# Side-chain swaps in a minibinder for a UspA domain

A tyrosine on a β-strand marks the binding site on the UspA domain-containing protein of *Liquorilactobacillus vini*. Isoleucines share its strand, and a loop and helical surface lie nearby. All structures and outcomes here are computed, and none has been checked by experiment.

Target sequence: MMKENQPPQLLVCLSNSASNRQTLRLAADLAAGRQAKLSGIYISQSSTLVNDPGLLANFRLAEDLGMKITILYGTDRVHLLSEYAKQKKITTLIYERGYLKG

Starting 88-residue minibinder: MTPKEAFEILLEKLREKTKNVEVEPPKIDEDGEIYAIKATDKKLVVIIIRQLEKGIQFVLIIEKDEPPPPLSSEVKFFDNIEEVLDFI

Folding the sequences together gives this model.
Amino acid sequence: MMKENQPPQLLVCLSNSASNRQTLRLAADLAAGRQAKLSGIYISQSSTLVNDPGLLANFRLAEDLGMKITILYGTDRVHLLSEYAKQKKITTLIYERGYLKG
Amino acid sequence: MTPKEAFEILLEKLREKTKNVEVEPPKIDEDGEIYAIKATDKKLVVIIIRQLEKGIQFVLIIEKDEPPPPLSSEVKFFDNIEEVLDFI
Repeated sequence: MMKENQPPQLLVCLSNSASNRQTLRLAADLAAGRQAKLSGIYISQSSTLVNDPGLLANFRLAEDLGMKITILYGTDRVHLLSEYAKQKKITTLIYERGYLKG
Repeated sequence: MTPKEAFEILLEKLREKTKNVEVEPPKIDEDGEIYAIKATDKKLVVIIIRQLEKGIQFVLIIEKDEPPPPLSSEVKFFDNIEEVLDFI
């Protein structure tokens, strides 16, 4: 298997919950401590508008912390994350408890 | 400028560019009303307009033109309507 020869690539999963703010701040701290690149992802199970106030507040926090935010669309969250992480060579996936079950 | 005034300007501008414009009823949070315009033509997907404590915020969700599936979008933030008008 190929060894990683680039800085760690951290990916943070975004949600509309207030607890997501703590996850985002911890991810930023971890990225700084590891000198890692940090990006955010939101998986929408609908093509409808992403105008939930809690989600938008979390998007804003992520942007303020230096994350580029990507939105993926689909219903199989684990599959989408796995394929995206492989494509973007993500070394660490950061998410709050329960995220992958919901 | 208020979020409602910005919404009306952007809605008029988007309707000049495309017939596929959808509007959601405004949502209300502690900071006031949130307006959203969905344009289903080409790369622009959503414009969200809200009032924050430090000023008006525009959030644009832009469809990426990247094969293959799955479809993805990126998020851009602007602090004034002129930047949004120049972008769209």

The binder's sixth strand pairs with the target strand running from I69 to Y73, while its other strands reach toward target L49, N51, P53 and L56. Each design makes one swap in the binder and is compared with the parent sequence, meaning the best design so far.

## Design 1: S72F

Binder S72, on strand 6, only grazes target T70, I71, L72 and Y73. S72F is likely a setback. The model finds no reliable binding arrangement, perhaps because a phenyl ring is too bulky so close to the paired strands. The serine stays.

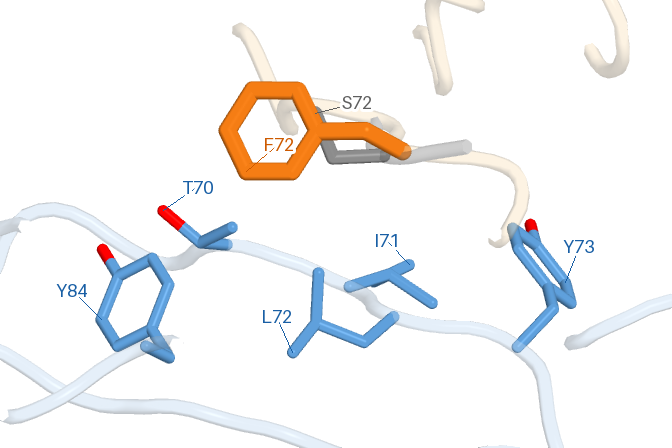
S72F beside target T70, I71, L72, Y73 and Y84, with the old side chain gray, the new one orange and target residues blue. Each close-up shows one of several predicted models, with close polar atoms joined by dashes; only those that persist from model to model count as bonds in the text.

## Design 2: V75L

Binder V75 nestles against target F59, I69 and I71, and its backbone hydrogen-bonds to I69. The predicted annotation for V75L is strongly affinity-reducing. The complex can no longer be placed with confidence. Leucine is longer than valine and less inclined to form strands, and either difference could upset a snug fit. The swap is dropped.

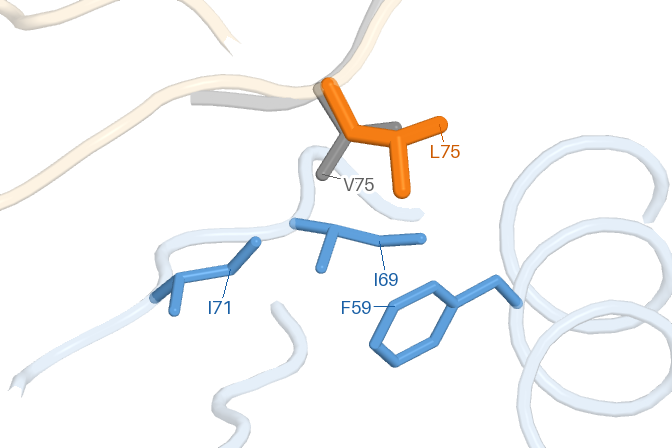
V75L with target F59, I69 and I71.

## Design 3: Q57M

Binder Q57, on strand 5, just brushes target R60. For Q57M versus the parent sequence, the predicted binding advantage goes to the variant. Methionine now lies against R60, although binder R50 loses its contact with target L56. Arginine has a hydrocarbon stem beneath its charged tip, which plausibly suits a flexible, nonpolar neighbor. Q57M is carried forward.

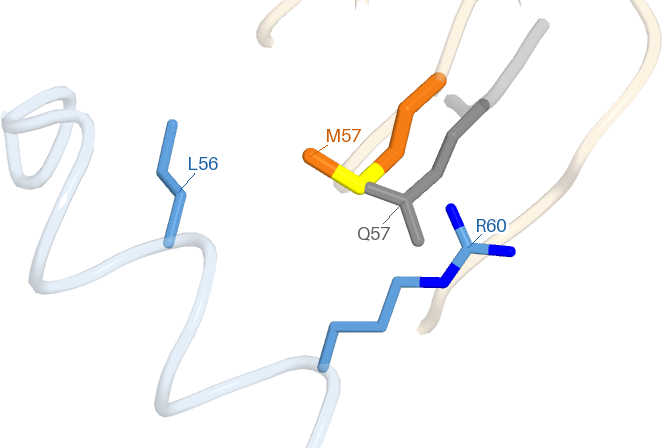
Q57M near target L56 and R60.

## Design 4: S73E

Binder S73 makes a backbone hydrogen bond with target I71, and it both touches and hydrogen-bonds to target Y73. S73E is likely a major setback. No dependable pose emerges. Glutamate brings extra length and a charge, either of which may be hard to accommodate where the strands meet. The parent sequence stands.

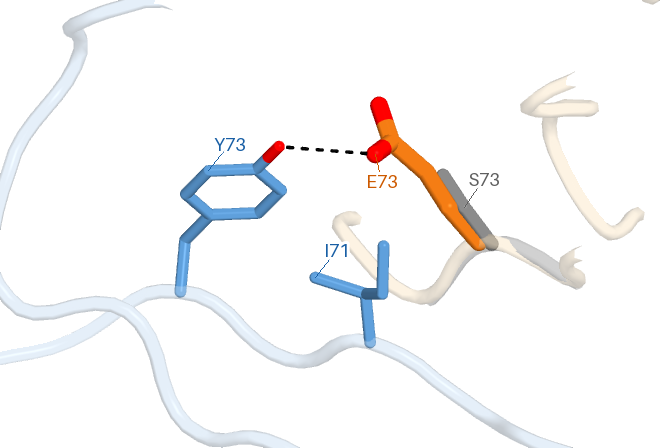
S73E with target I71 and Y73.

## Design 5: I48R

Binder I48, on strand 4, rests against target N51 and L56 in the starting complex. I48R is annotated as sharply affinity-reducing in the prediction. The model cannot settle on a docked structure. A long, charged side chain is probably a poor replacement for a compact hydrophobe facing leucine, and the isoleucine is retained.

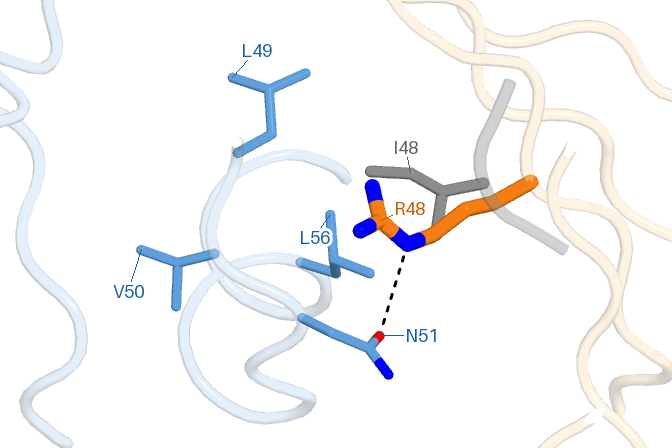
I48R among target L49, V50, N51 and L56.

## Design 6: D79L

Binder D79 sits in a loop with no persistent target contact. D79L versus the parent sequence is a tie in predicted binding. Leucine finds no lasting partner either, so the added hydrophobic surface seems to have nothing to cover. The aspartate stays.

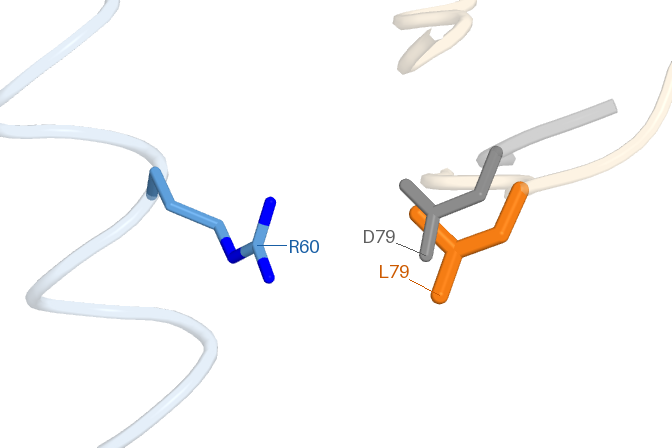
D79L and target R60.

## Design 7: S73A

This swap removes the hydroxyl from binder S73, the residue hydrogen-bonded to target Y73 and to the backbone of I71. S73A is likely a wash. Alanine keeps the backbone bond and still touches the tyrosine, but loses the hydrogen bond to it. That bond therefore appears dispensable when the side chain stays small. The parent sequence is unchanged.

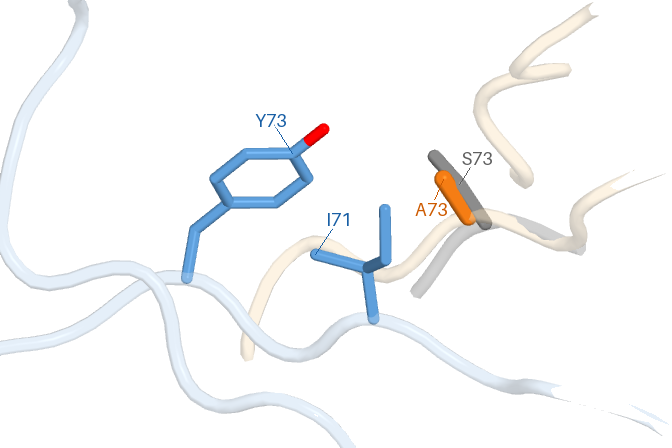
S73A beside target I71 and Y73.

## Design 8: P68N

Binder P68, in the loop before strand 6, leans on target Q87. The computed annotation for P68N is affinity-enhancing. Asparagine makes no consistent contact with the target, so the contacts do not explain the gain. Replacing a rigid proline may let the loop relax, but that is conjecture. P68N joins Q57M in the parent sequence.

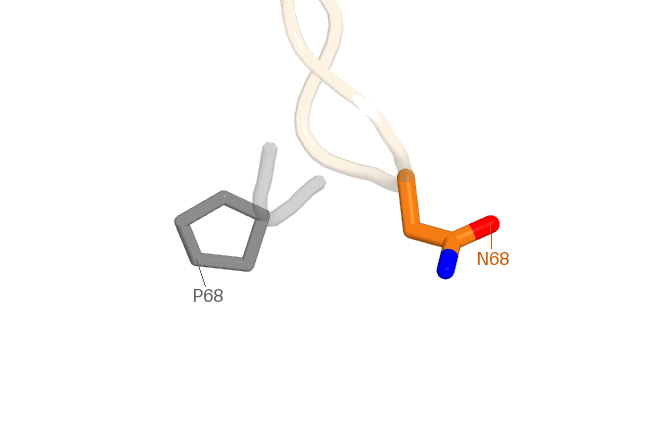
P68N, with the old binder laid onto the new pose and no target residue close enough to be drawn.

## Design 9: K27T

Binder K27, on strand 2, lies along target N51 and hydrogen-bonds to it. For K27T versus the parent sequence, predicted binding favors the parent by a wide margin. Threonine scarcely reaches N51, and the hydrogen bond is gone. The position seems to need lysine's length to span the gap to this target loop, so the swap is discarded.

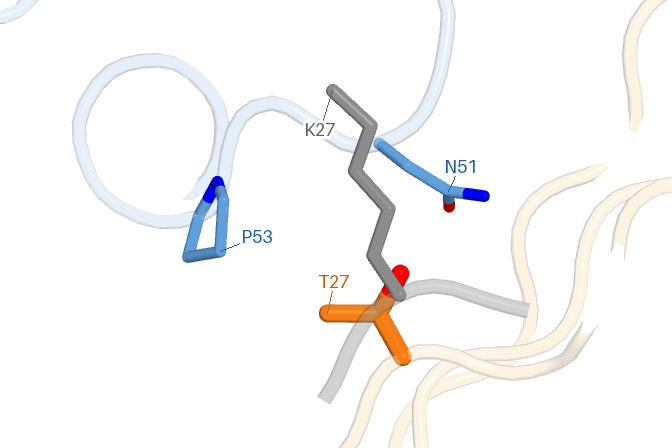
K27T near target N51 and P53.

## Design 10: E24F

Binder E24, on strand 1, sits against target L49. E24F is likely an improvement. Phenylalanine touches the same leucine, so the difference probably lies in the quality of the contact: an aromatic ring can shield a hydrophobic side chain without the cost of pulling a carboxylate away from water. E24F enters the parent sequence.

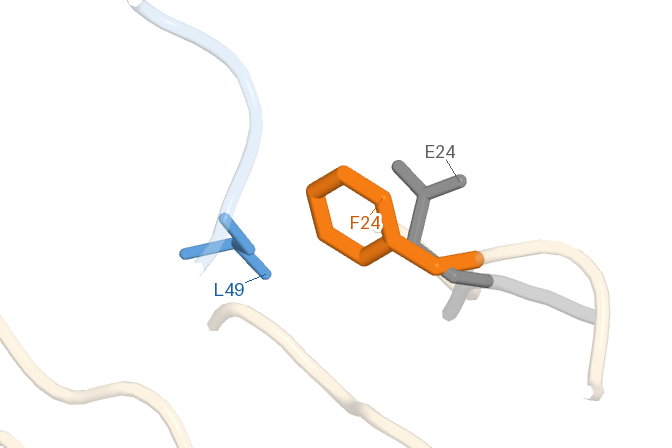
E24F with target L49.

## Design 11: S73Q

Binder S73 is still paired with target I71 through the backbone and is touching and hydrogen-bonded to target Y73. The modelled annotation for S73Q is strongly affinity-reducing. Glutamine keeps all those interactions, so lost contacts do not account for the result. Elsewhere, binder D29 meets target P53, binder I34 meets target L56, and binder K64 approaches the like-charged target K88, hinting at a shifted pose. With alanine tolerated and both glutamate and glutamine disfavored, size is a likelier problem than charge alone. Serine remains.

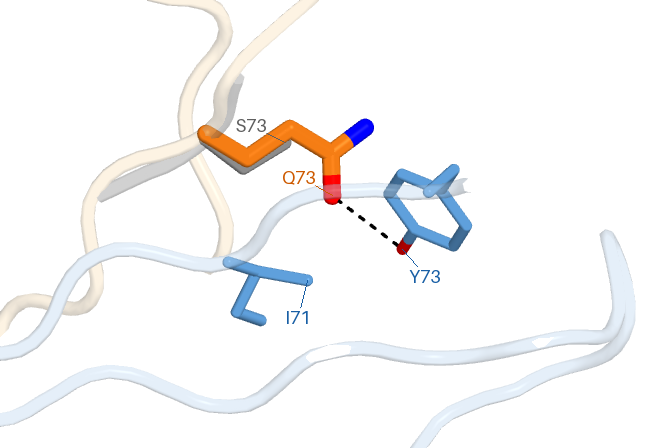
S73Q against target I71 and Y73.

## Design 12: V45I

Binder V45, on strand 4, has no stable contact with the target. For V45I versus the parent sequence, the parent has the advantage in predicted binding. Isoleucine does not engage the target either, leaving the contacts silent on the cause. The extra carbon might disturb the binder's own packing. The swap is not kept.

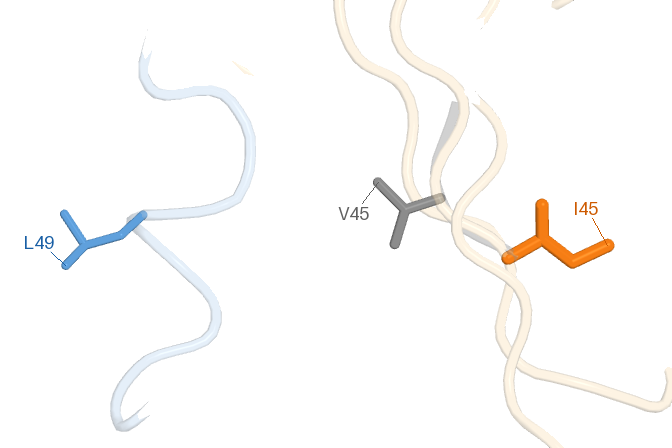
V45I and target L49.

## Design 13: F77V

Binder F77, on strand 6, spreads across target F59, R60, E63 and I69. F77V is likely a wash. Valine holds on to R60 and E63 but lets go of F59 and I69. Meanwhile, binder E74 comes to rest on target K68, and binder K64 moves near that same positive charge. These changes may offset one another, or the ring may matter less than its reach suggests. The parent sequence keeps F77.

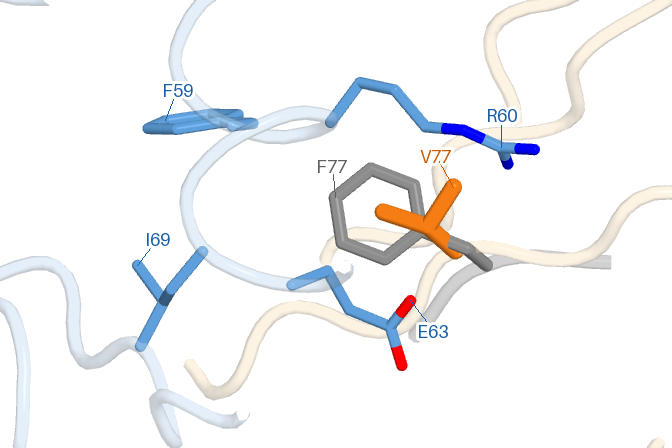
F77V with target F59, R60, E63 and I69.

## Design 14: V75I

Binder V75 fits among target F59, I69 and I71, with its backbone bonded to I69. V75I is predicted to be severely affinity-reducing. Isoleucine still touches F59 and I69, but the I71 contact and the backbone hydrogen bond disappear, and binder F77 loses target I69. Isoleucine shares valine's β-branching and liking for strands, so the best explanation for both this result and V75L is that one more carbon does not fit. Valine stays.

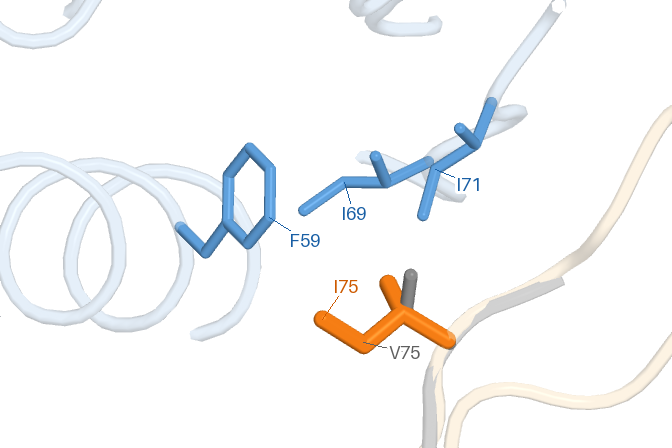
V75I among target F59, I69 and I71.

## Design 15: I34K

Binder I34, on strand 3, covers target P53. For I34K versus the parent sequence, computed binding favors the parent. Lysine hydrogen-bonds to the backbone of target V50 but gives up the proline, and binder I61 loses its contact with target I71. The new polar bond apparently fails to repay the lost nonpolar packing, and the swap is set aside.

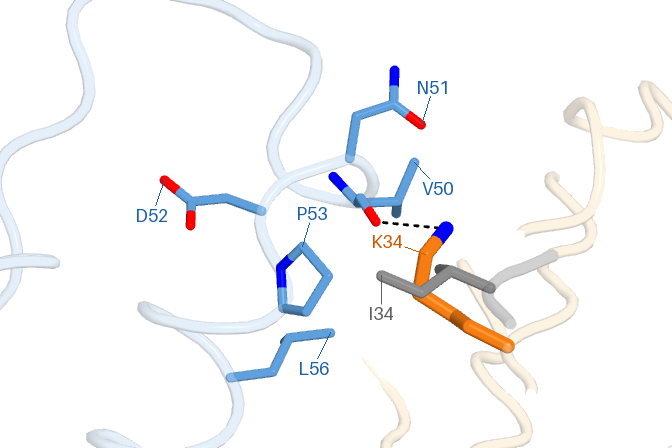
I34K near target V50, N51, D52, P53 and L56.

## Design 16: Q51E

Binder Q51, on strand 4, makes only glancing contact with target R60. Q51E is likely a wash. Glutamate stays just as marginal and forms no salt bridge, which suggests that an opposite charge needs closer placement to help. The parent sequence is retained.

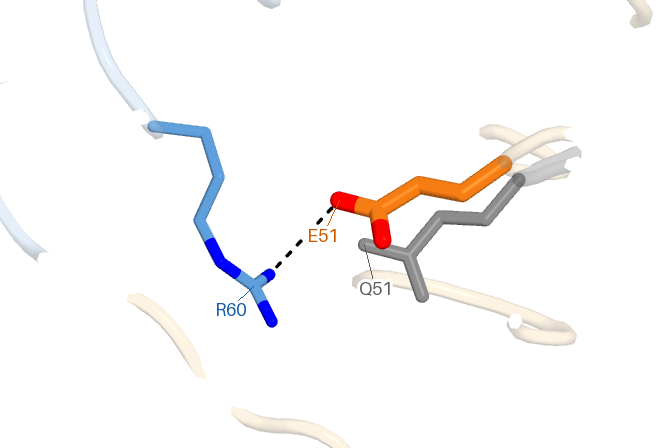
Q51E and target R60.

## The best design

The best design combines Q57M, P68N and E24F. It is predicted to bind far better than the starting sequence, and its interface is modelled with confidence.

Final sequence: MTPKEAFEILLEKLREKTKNVEVFPPKIDEDGEIYAIKATDKKLVVIIIRQLEKGIMFVLIIEKDEPNPPLSSEVKFFDNIEEVLDFI

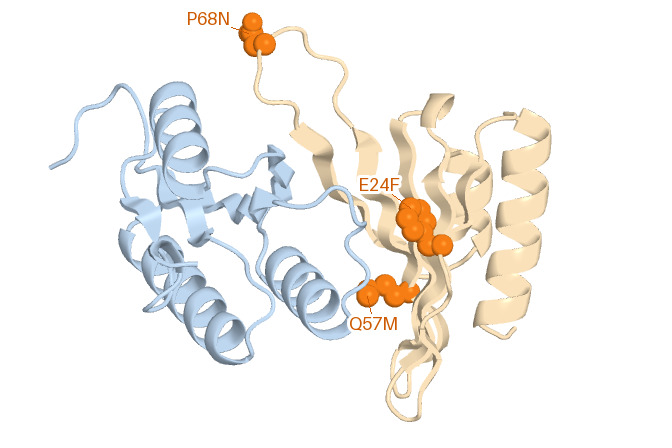
The final complex, with the target pale blue, the binder pale orange and the side chains that differ from the start as orange spheres.

## What this target wants from a binder

The predictions favor a closely fitted strand pairing, with binder positions 73 and 75 hydrogen-bonded to the backbone of target I71 and I69. Position 73 should be small, either serine or alanine, beside target Y73. Position 75 favors valine against target F59, I69 and I71, where even leucine and isoleucine are heavily penalized. Serine is preferred to phenylalanine at position 72, whereas position 77 accepts either phenylalanine or valine.

Around this core, the models favor nonpolar cover: phenylalanine at binder position 24 on target L49, isoleucine at 34 on target P53, and methionine at 57 along target R60. Lysine at 27 supplies the reach to target N51. Isoleucine is much preferred to arginine at 48, although in the final model it is binder I47 that touches target L56. Without direct target contact, asparagine beats proline at 68 and valine beats isoleucine at 45, for reasons that remain unclear.

Charge near target R60 offers less guidance. Binder D79 forms a salt bridge with it in the final model, yet replacing that aspartate in an earlier parent made little predicted difference, as did adding an acid at position 51. The predictions argue most clearly against adding bulk along the paired strand, shortening the side chain that reaches target N51, and putting charges in place of the binder's isoleucines at 34 and 48.